# Editing an antibody against a helix-turn-helix regulator

The target is a helix-turn-helix transcriptional regulator from Actinomycetes.

Target sequence: MKATRVTNTIRAQRFAHGEMTQAELARRIGVSRQTVIAIEQGRYSPSLEMAFQIAQVFGVPLDSVFQYAAARTGGSDSDDTSNGNGNGTGTGTEGEVT

Its binding site combines helical residues, including R33, Q34, T35 and M50, with loop residues such as T21, V31, S32 and Y44. The binder is an antibody Fv, numbered sequentially along each chain.

Starting design: VH: QVQLQESGPGLVKPSETLSLTCTVSGFSVSSSDIHWVRQAPGKGLEWLGVIDLELVTLYNTPFTSRLTISVDTSKNQFSLKLSSVTAADTAVYYCAREEGIDIDHWGQGTLVTVSS VL: EIVLTQSPDFQSVTPKEKVTITCRASQSVHMMLHWYQQKPDQSPKLLIKHADELVSGIPSRFSGSGSGTDFTLTINSLEAEDAATYYCQQIFSDPLTFGQGTKLEIK

Computed backbone of the complex, before any changes:
């Protein structure tokens, strides 16, 4: 399975929010604990909707939780078409649309 | 070497509590999740529940009122209790280890028969 | 609850044959699907994880493919010891669920 280029800070966010367990996050967003682990490890990219659900659990903006590595922070000039919150491409459904 | 071994009575009377132990070795009890799965004779696999490394339990919906999964870390033992059993609870019971997200090691299973 | 339906339920197969077993999920499980082999009187053994990742120590004649709702386990050039029951399992959503099983027997 090819890892995603989307990175995330879910573990840090869970720790900062009452040391929330992976099981509790899974319960709040309606997936298995195994799915949360796979997302944290970058083995599975959530759908746009699920990514927003995760951000809402922590009460933070989407780009505080998920980042796209192709536009390197501090090392890349980006044009105005870059968007770190997944705007404009996803269907907004559960995980990756198959 | 990771090992899991289920043990308990082979025969349980209807309406009583089925009680099983899973003794583990070759990994830290605090570093892995333990799943319980059963298989009625000649039938498929049925997931019962899990206790995770944070000691959070999750049970399959039909078992929520009857099933208790627990751990004794000092003994490297996991336990399953299923109350109010009927003949429908006759099965081989497995404990299985999850490493990360993969259930990669299974015990040998123990048959429990519910009969008068 | 996500229902997994395997096909076929049973297949009598000849050694050296290519065998294909399918698993269909009632809703998308993405790549969060495992395959197990279970021989008579033995516990299940993990063969394929994450739909297509072969577990270390499993013969390369086994492979998995698919995503979303449609998954396939393939045995290229069947061996006699591959006679067993095969189960798919989804790990995307609780409760975790198994397919009903596909039994392979040698002719």
């Amino acid at each position: 399975m090819k890892a995603t280029r989307v990175t995330n800070t879910i573990r840090a966010q869970r720790f900062a929010h009452g040391e929330m367990t992976q099981a509790e996050l899974a319960r709040r967003i309606g997936v298995s604990r195994q799915t949360v682990i796979a997302i944290e490890q970058g083995r599975y990219s959530p759908s746009l909707e699920m990514a927003f659900q995760i951000a809402q659990v922590f009460g933070v903006p989407l780009d505080s939780v998920f980042q796209y590595a192709a536009a390197r922070t501090g090392g890349s000039d980006s044009d105005d078409t870059s968007n770190g919150n997944g705007n404009g491409t996803g269907t907004g459904t559960e995980g990756e649309v198959t | 070497q990771v090992q899991l071994q289920e043990s308990g009575p082979g025969l349980v009377k209807p309406s009583e509590t089925l009680s099983l132990t899973c003794t583990v070795s070759g990994f830290s009890v605090s570093s892995s999740d333990i799943h319980w799965v059963r298989q009625a004779p000649g039938k498929g696999l049925e997931w019962l529940g899990v206790i995770d490394l944070e000691l959070v339990t999750l049970y399959n919906t039909p078992f929520t009122s009857r099933l208790t999964i627990s751990v004794d870390t000092s003994k490297n033992q996991f336990s399953l209790k299923l109350s109010s059993v009927t003949a429908a609870d006759t099965a081989v019971y497995y404990c299985a280890r999850e490493e990360g997200i993969d259930i990669d090691h299974w015990g040998q299973g123990t048959l429990v028969t519910v009969s008068s | 609850e996500i229902v997994l339906t395997q096909s076929p339920d049973f297949q009598s197969v000849t050694p050296k044959e290519k065998v294909t077993i399918t698993c269909r999920a009632s809703q998308s499980v993405h790549m969060m699907l495992h395959w197990y082999q279970q021989k008579p009187d033995q516990s299940p053994k993990l063969l394929i994880k994450h739909a297509d990742e072969l577990v270390s120590g499993i013969p390369s004649r086994f492979s998995g493919s698919g995503s979303g709702t449609d998954f396939t386990l393939t045995i290229n050039s069947l061996e006699a010891e591959d006679a067993a029951t095969y189960y798919c399992q989804q790990i995307f959503s609780d409760p975790l669920t198994f397919g009903q099983g596909t039994k392979l027997e040698i002719k």

All structures and binding outcomes here are computed predictions, with nothing measured at the bench. Each round edits the incumbent, the best design so far.

## The heavy-chain CDR3 loop

Problem 1. In which direction does heavy-chain I101W push predicted binding?

Solution. Sharply downward. The isoleucine rests against target Q34 and I37, whereas the tryptophan variant cannot be placed reliably. The larger ring may not fit against this helix.

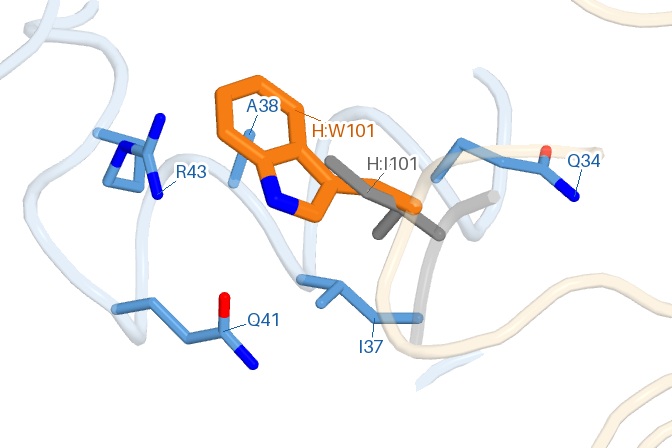
Heavy-chain I101W near target Q34 and I37, with the old side chain gray, the new one orange and target residues blue. These views use one predicted model apiece and draw its polar contacts as dashes; the text goes by what most predictions agree on, which may be fewer bonds.

## The light-chain loops and their surroundings

Problem 2. Is light-chain H30K an improvement over the incumbent?

Solution. No, it is predicted to be on par. Lysine still touches target Y44 but loses histidine's hydrogen bond to it. New contacts elsewhere may compensate, including salt bridges from heavy-chain D52 and E54 to target R33 and R14, respectively.

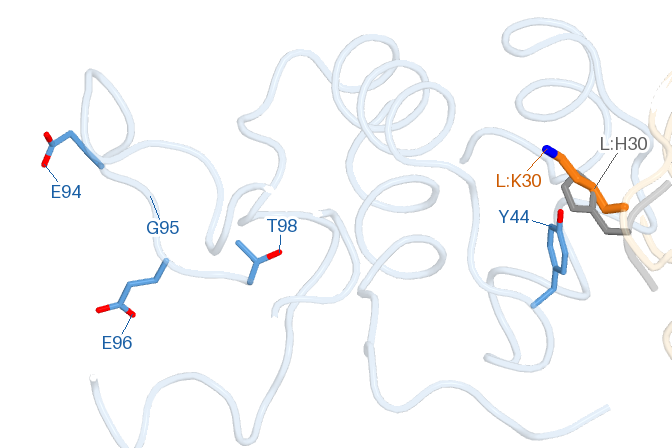
Light-chain H30K beside target Y44.

Problem 3. Does light-chain D94N help or hurt?

Solution. It helps predicted binding and joins the incumbent. Both side chains lie against target S32, and heavy-chain E98 loses its salt bridge to target R33, so the contacts do not explain the gain. Perhaps a neutral amide is easier to shield from water than a charged carboxylate.

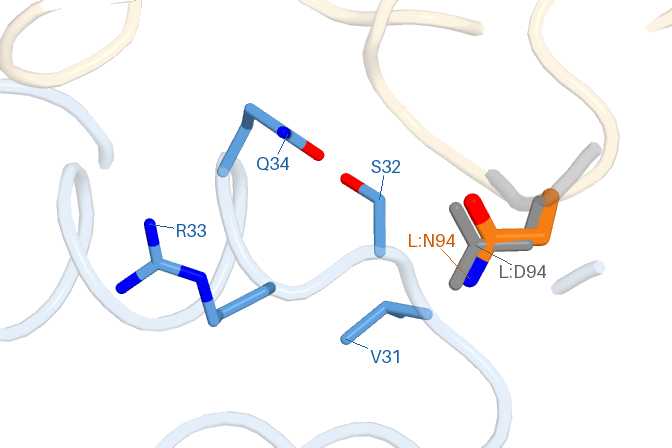
Light-chain D94N near target S32 and R33.

Problem 4. Would light-chain F92K strengthen the binder's grip?

Solution. No, it weakens the modelled grip. The phenylalanine nestles against target V31, T35, Y44 and M50, while its backbone hydrogen-bonds to target S32 and T35. Lysine keeps those bonds but loses the packing, suggesting that a flexible, charged side chain suits this largely nonpolar patch poorly.

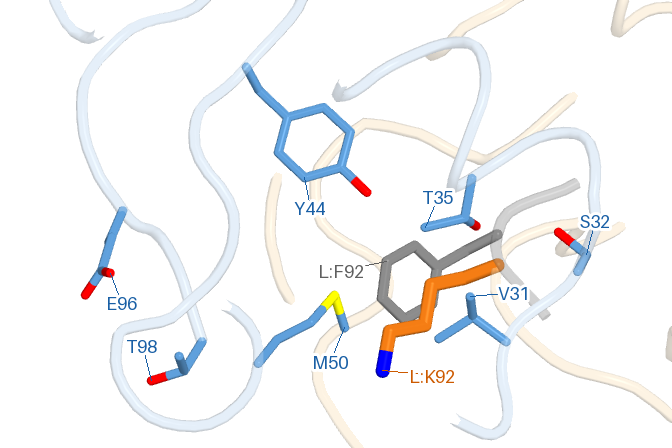
Light-chain F92K among target V31, T35, Y44 and M50.

Problem 5. With heavy-chain D33E and light-chain F92Y, does the binder hold on as well as before?

Solution. No, it is predicted to hold on less well. The longer acid keeps its salt bridge to target R33 and adds packing there, and heavy-chain E98 regains its own bridge. Of phenylalanine's packing partners, tyrosine retains only target T35. Its hydroxyl may be awkward here, but either edit could be responsible.

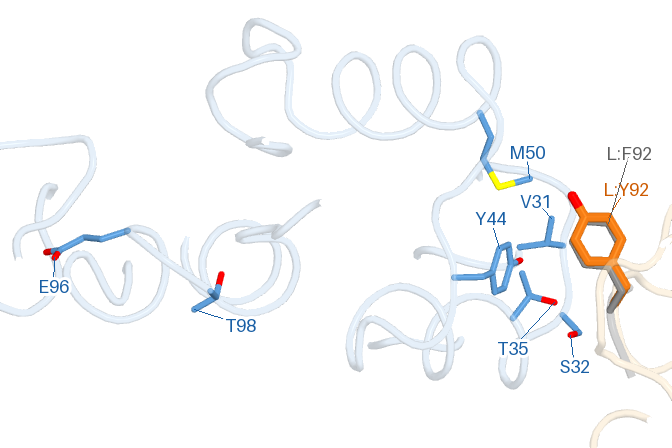
Light-chain F92Y among target V31, T35, Y44 and M50.

Problem 6. What verdict would you give light-chain S28H together with light-chain F92G?

Solution. Strongly unfavourable; predicted binding falls far. Neither residue at position 28 makes steady contact with the target. Glycine gives up all the ring's packing and the backbone-to-backbone hydrogen bond with target S32. That makes it the likelier cause, though the pair cannot be separated.

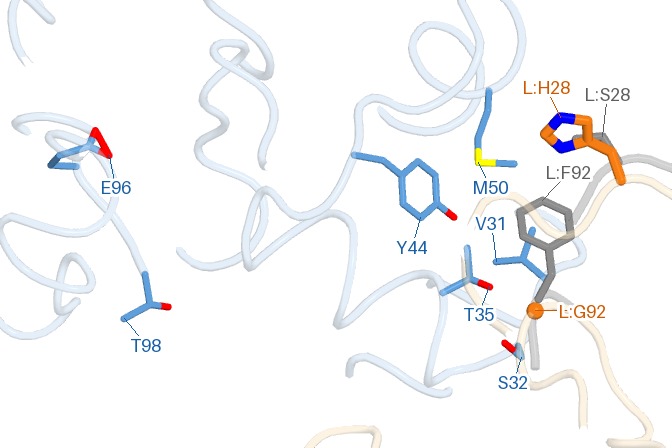
Light-chain F92G and S28H, shown with target S32, T35, Y44 and M50.

Problem 7. In which direction does light-chain S28R push predicted binding?

Solution. Nowhere; it stays about level. Arginine, like serine, finds no lasting partner on the target, so its charge apparently adds little.

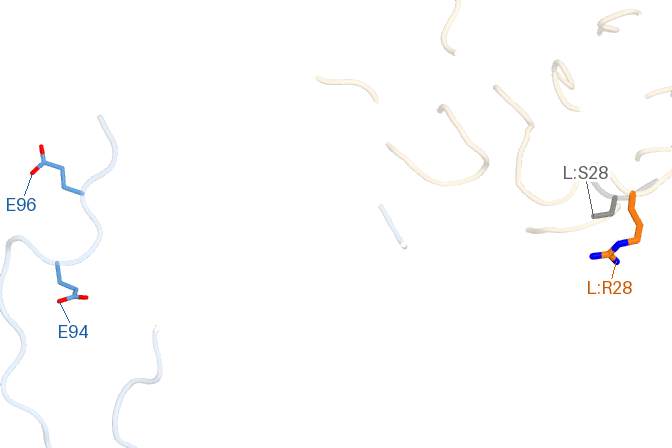
Light-chain S28R with target E94 and E96.

Problem 8. Is light-chain S93Q an improvement over the incumbent?

Solution. No, the two are computed to be on par. Serine only grazes target G30, V31 and S32, and the longer glutamine does no more.

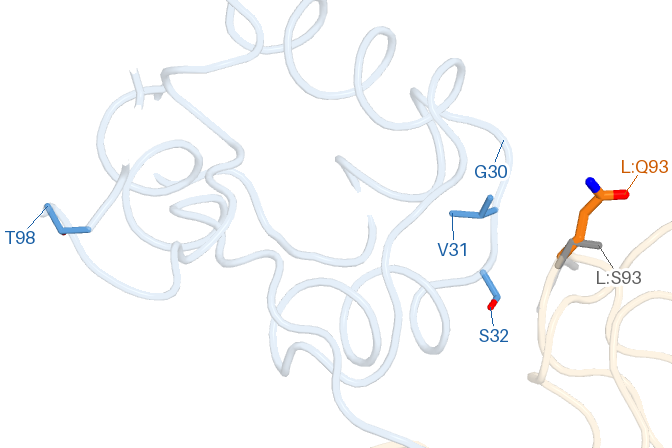
Light-chain S93Q beside target G30, V31 and S32.

Problem 9. Does light-chain F92N help or hurt?

Solution. It hurts predicted binding. The backbone still bonds to target S32 and T35, though less fully to S32, and the ring's packing disappears. A small polar amide seems unable to cover the patch.

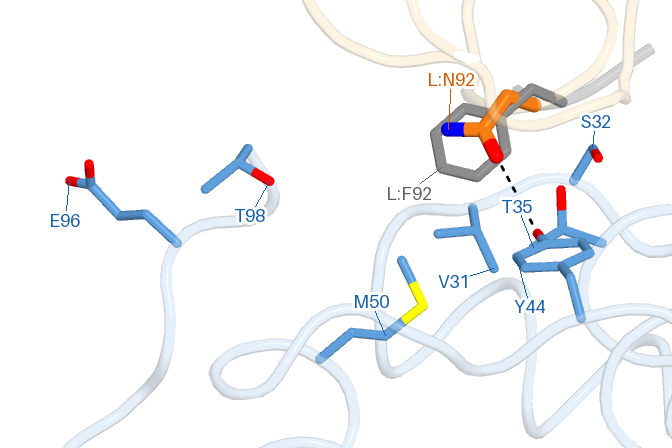
Light-chain F92N with target S32, T35, Y44 and M50.

Problem 10. Would light-chain S93N strengthen the grip?

Solution. No, the predicted grip weakens. Asparagine brushes target G30, V31 and S32 just as serine does, while light-chain M31 loses contact with target M1. Since glutamine is tolerated here, size alone is an unlikely cause, and the local contacts leave the result unexplained.

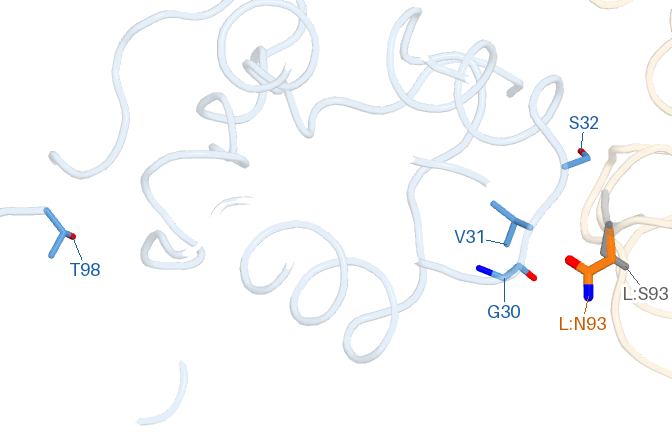
Light-chain S93N beside target G30, V31 and S32.

## Heavy-chain CDR2 and light-chain CDR3

Problem 11. Does the heavy-chain V56E variant hold on as well as before?

Solution. Yes, and it is predicted to hold on better, so it becomes the incumbent. Valine has no steady contact, whereas glutamate just reaches target T21, A23 and R27. An acid near that arginine may offer electrostatic attraction, although no salt bridge appears in this round.

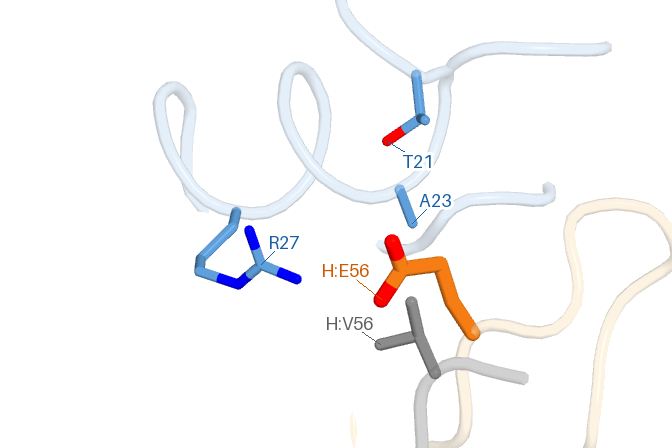
Heavy-chain V56E near target T21, A23 and R27.

Problem 12. What verdict would you give light-chain F92L?

Solution. Strongly unfavourable; computed binding drops steeply. Leucine preserves the backbone bonds and touches target T35, but loses target V31, Y44 and M50. New contacts from heavy-chain L53 to target R33 and from the light-chain I91 backbone to target T35 do not rescue it. The patch appears to need a ring's breadth as well as hydrophobicity.

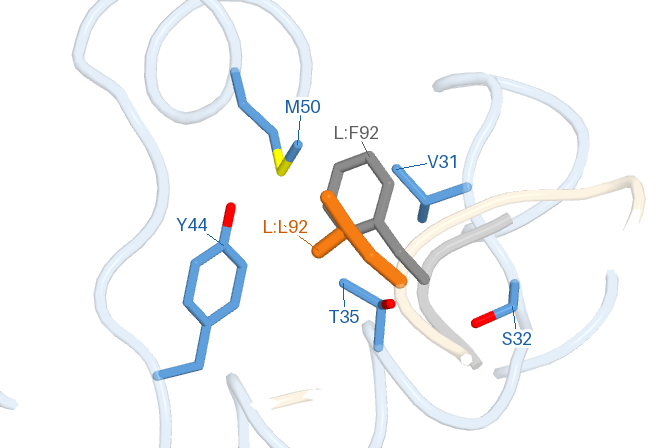
Light-chain F92L among target V31, T35, Y44 and M50.

Problem 13. In which direction do heavy-chain E56Y and light-chain F92M push predicted binding?

Solution. Far downward. Tyrosine leans on target R27, which gains salt bridges from heavy-chain D52 and E54. Methionine, like leucine, keeps its backbone bonds but packs only against target T35. Light-chain H30 also loses its hydrogen bond to target Y44, and light-chain N94 its contact with target S32. The missing ring is a plausible cause, but neither edit is tested alone.

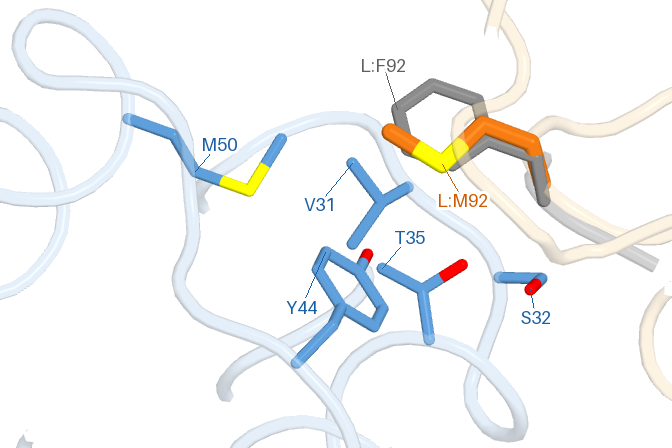
Light-chain F92M among target V31, T35, Y44 and M50.

Problem 14. Is heavy-chain L53F with light-chain F92W an improvement over the incumbent?

Solution. No, predicted binding is on par, and neither edit is kept. Tryptophan preserves the backbone bonds and the contacts with target V31, T35, Y44 and M50, consistent with a preference for a broad, mostly nonpolar ring. The new heavy-chain phenylalanine settles against target R33, which leucine only skims. One edit could be masking the other's effect.

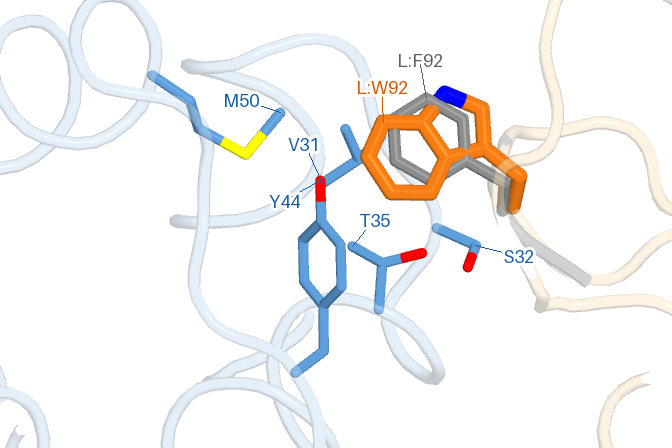
Light-chain F92W among target V31, T35, Y44 and M50.

Problem 15. Do heavy-chain L53T and E54D help or hurt?

Solution. Together they help predicted binding, and both are carried forward. Threonine replaces leucine's glancing touch on target R33 with a hydrogen bond, while the shortened acid stays against target T21. A hydroxyl is a natural partner for arginine's polar tip, but the credit belongs to the pair.

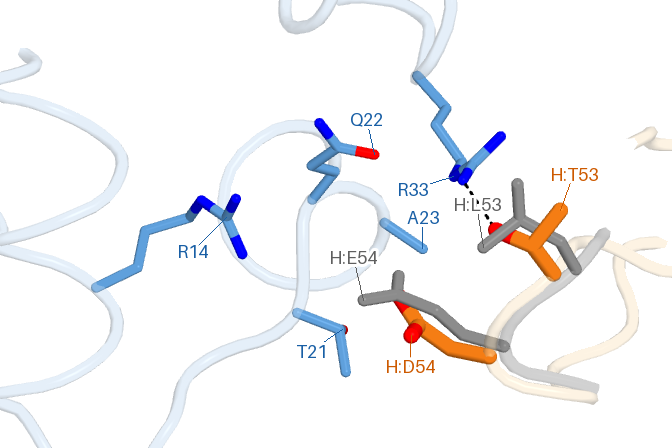
Heavy-chain L53T and E54D near target T21 and R33.

## Across the heavy-chain loops

Problem 16. Would heavy-chain D102K strengthen the grip?

Solution. No, modelled binding stays roughly where it was. Neither side chain engages the target steadily, which probably explains why reversing the charge matters so little.

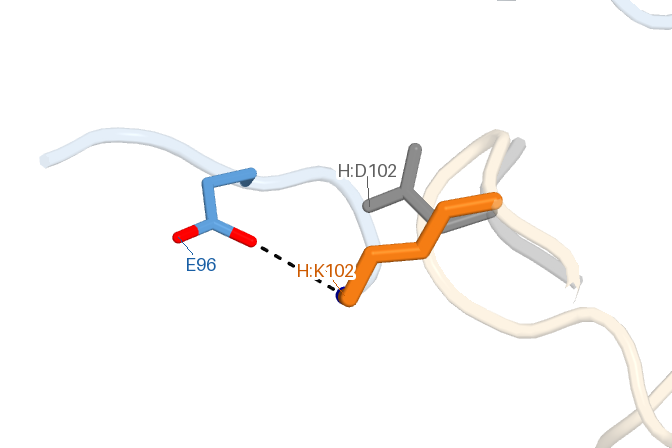
Heavy-chain D102K with target E96, the old binder laid onto the new pose.

Problem 17. Does the light-chain F92T variant hold on as well as before?

Solution. No, it is expected to hold on far less well. The backbone bonds to target S32 and T35 survive, but all the ring's packing goes. Threonine is presumably too short to span the patch.

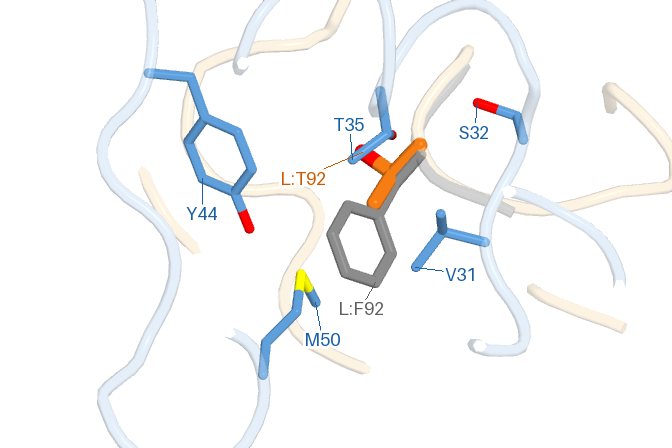
Light-chain F92T with target S32, T35, Y44 and M50.

Problem 18. What verdict would you give heavy-chain H35N with heavy-chain D54Q?

Solution. Strongly unfavourable; predicted binding goes well down. Asparagine loses histidine's faint contact with target Q34, while glutamine stays against target T21. Heavy-chain D52 and T53 both let go of target R33, although heavy-chain E56 and E98 gain salt bridges to target R27 and R33, respectively. Disruption around R33 may explain the fall, which cannot be assigned to either edit.

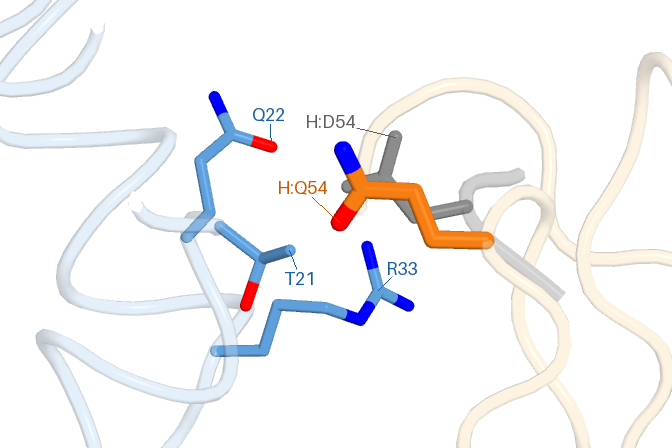
Heavy-chain D54Q near target T21, Q22 and R33.

## The whole interface

The best design is the incumbent from round 15. It carries light-chain D94N and heavy-chain L53T, E54D and V56E, and is predicted to bind far better than the start, with a confidently modelled interface.

Final design: VH: QVQLQESGPGLVKPSETLSLTCTVSGFSVSSSDIHWVRQAPGKGLEWLGVIDTDLETLYNTPFTSRLTISVDTSKNQFSLKLSSVTAADTAVYYCAREEGIDIDHWGQGTLVTVSS VL: EIVLTQSPDFQSVTPKEKVTITCRASQSVHMMLHWYQQKPDQSPKLLIKHADELVSGIPSRFSGSGSGTDFTLTINSLEAEDAATYYCQQIFSNPLTFGQGTKLEIK

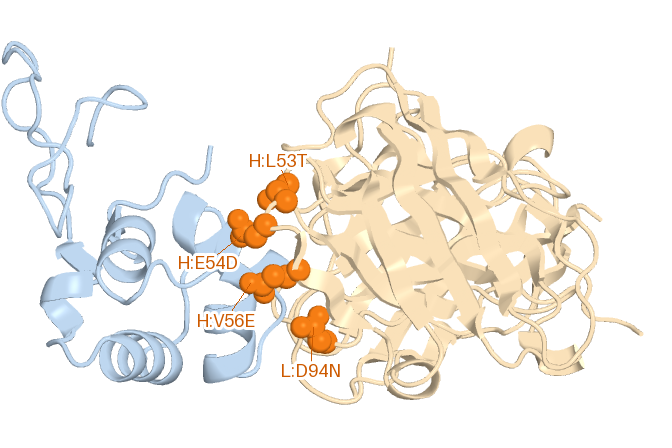
The final complex, with the target pale blue, the binder pale orange and side chains that differ from the start as orange spheres.

On the light chain, the predictions favour a broad, nonpolar aromatic ring at position 92, covering target V31, T35, Y44 and M50 while its backbone bonds to target S32 and T35. Phenylalanine does this, and tryptophan may too, though it appears only in a paired edit. Nearby, light-chain position 94 does better with neutral asparagine than with aspartate.

On the heavy chain, they favour acidic and small polar side chains. Heavy-chain D33, D52 and T53 surround target R33, while heavy-chain D54 and E56 meet target T21, the glutamate now with a hydrogen bond. Heavy-chain E98 and I101 hold target Q34.

The predictions argue against non-aromatic residues at light-chain 92, asparagine at light-chain 93 and tryptophan at heavy-chain 101. They also disfavour heavy-chain H35N with D54Q, and light-chain F92Y with heavy-chain D33E. Adding positive charge where there is no steady contact, at light-chain 28 or heavy-chain 102, brings no clear predicted gain.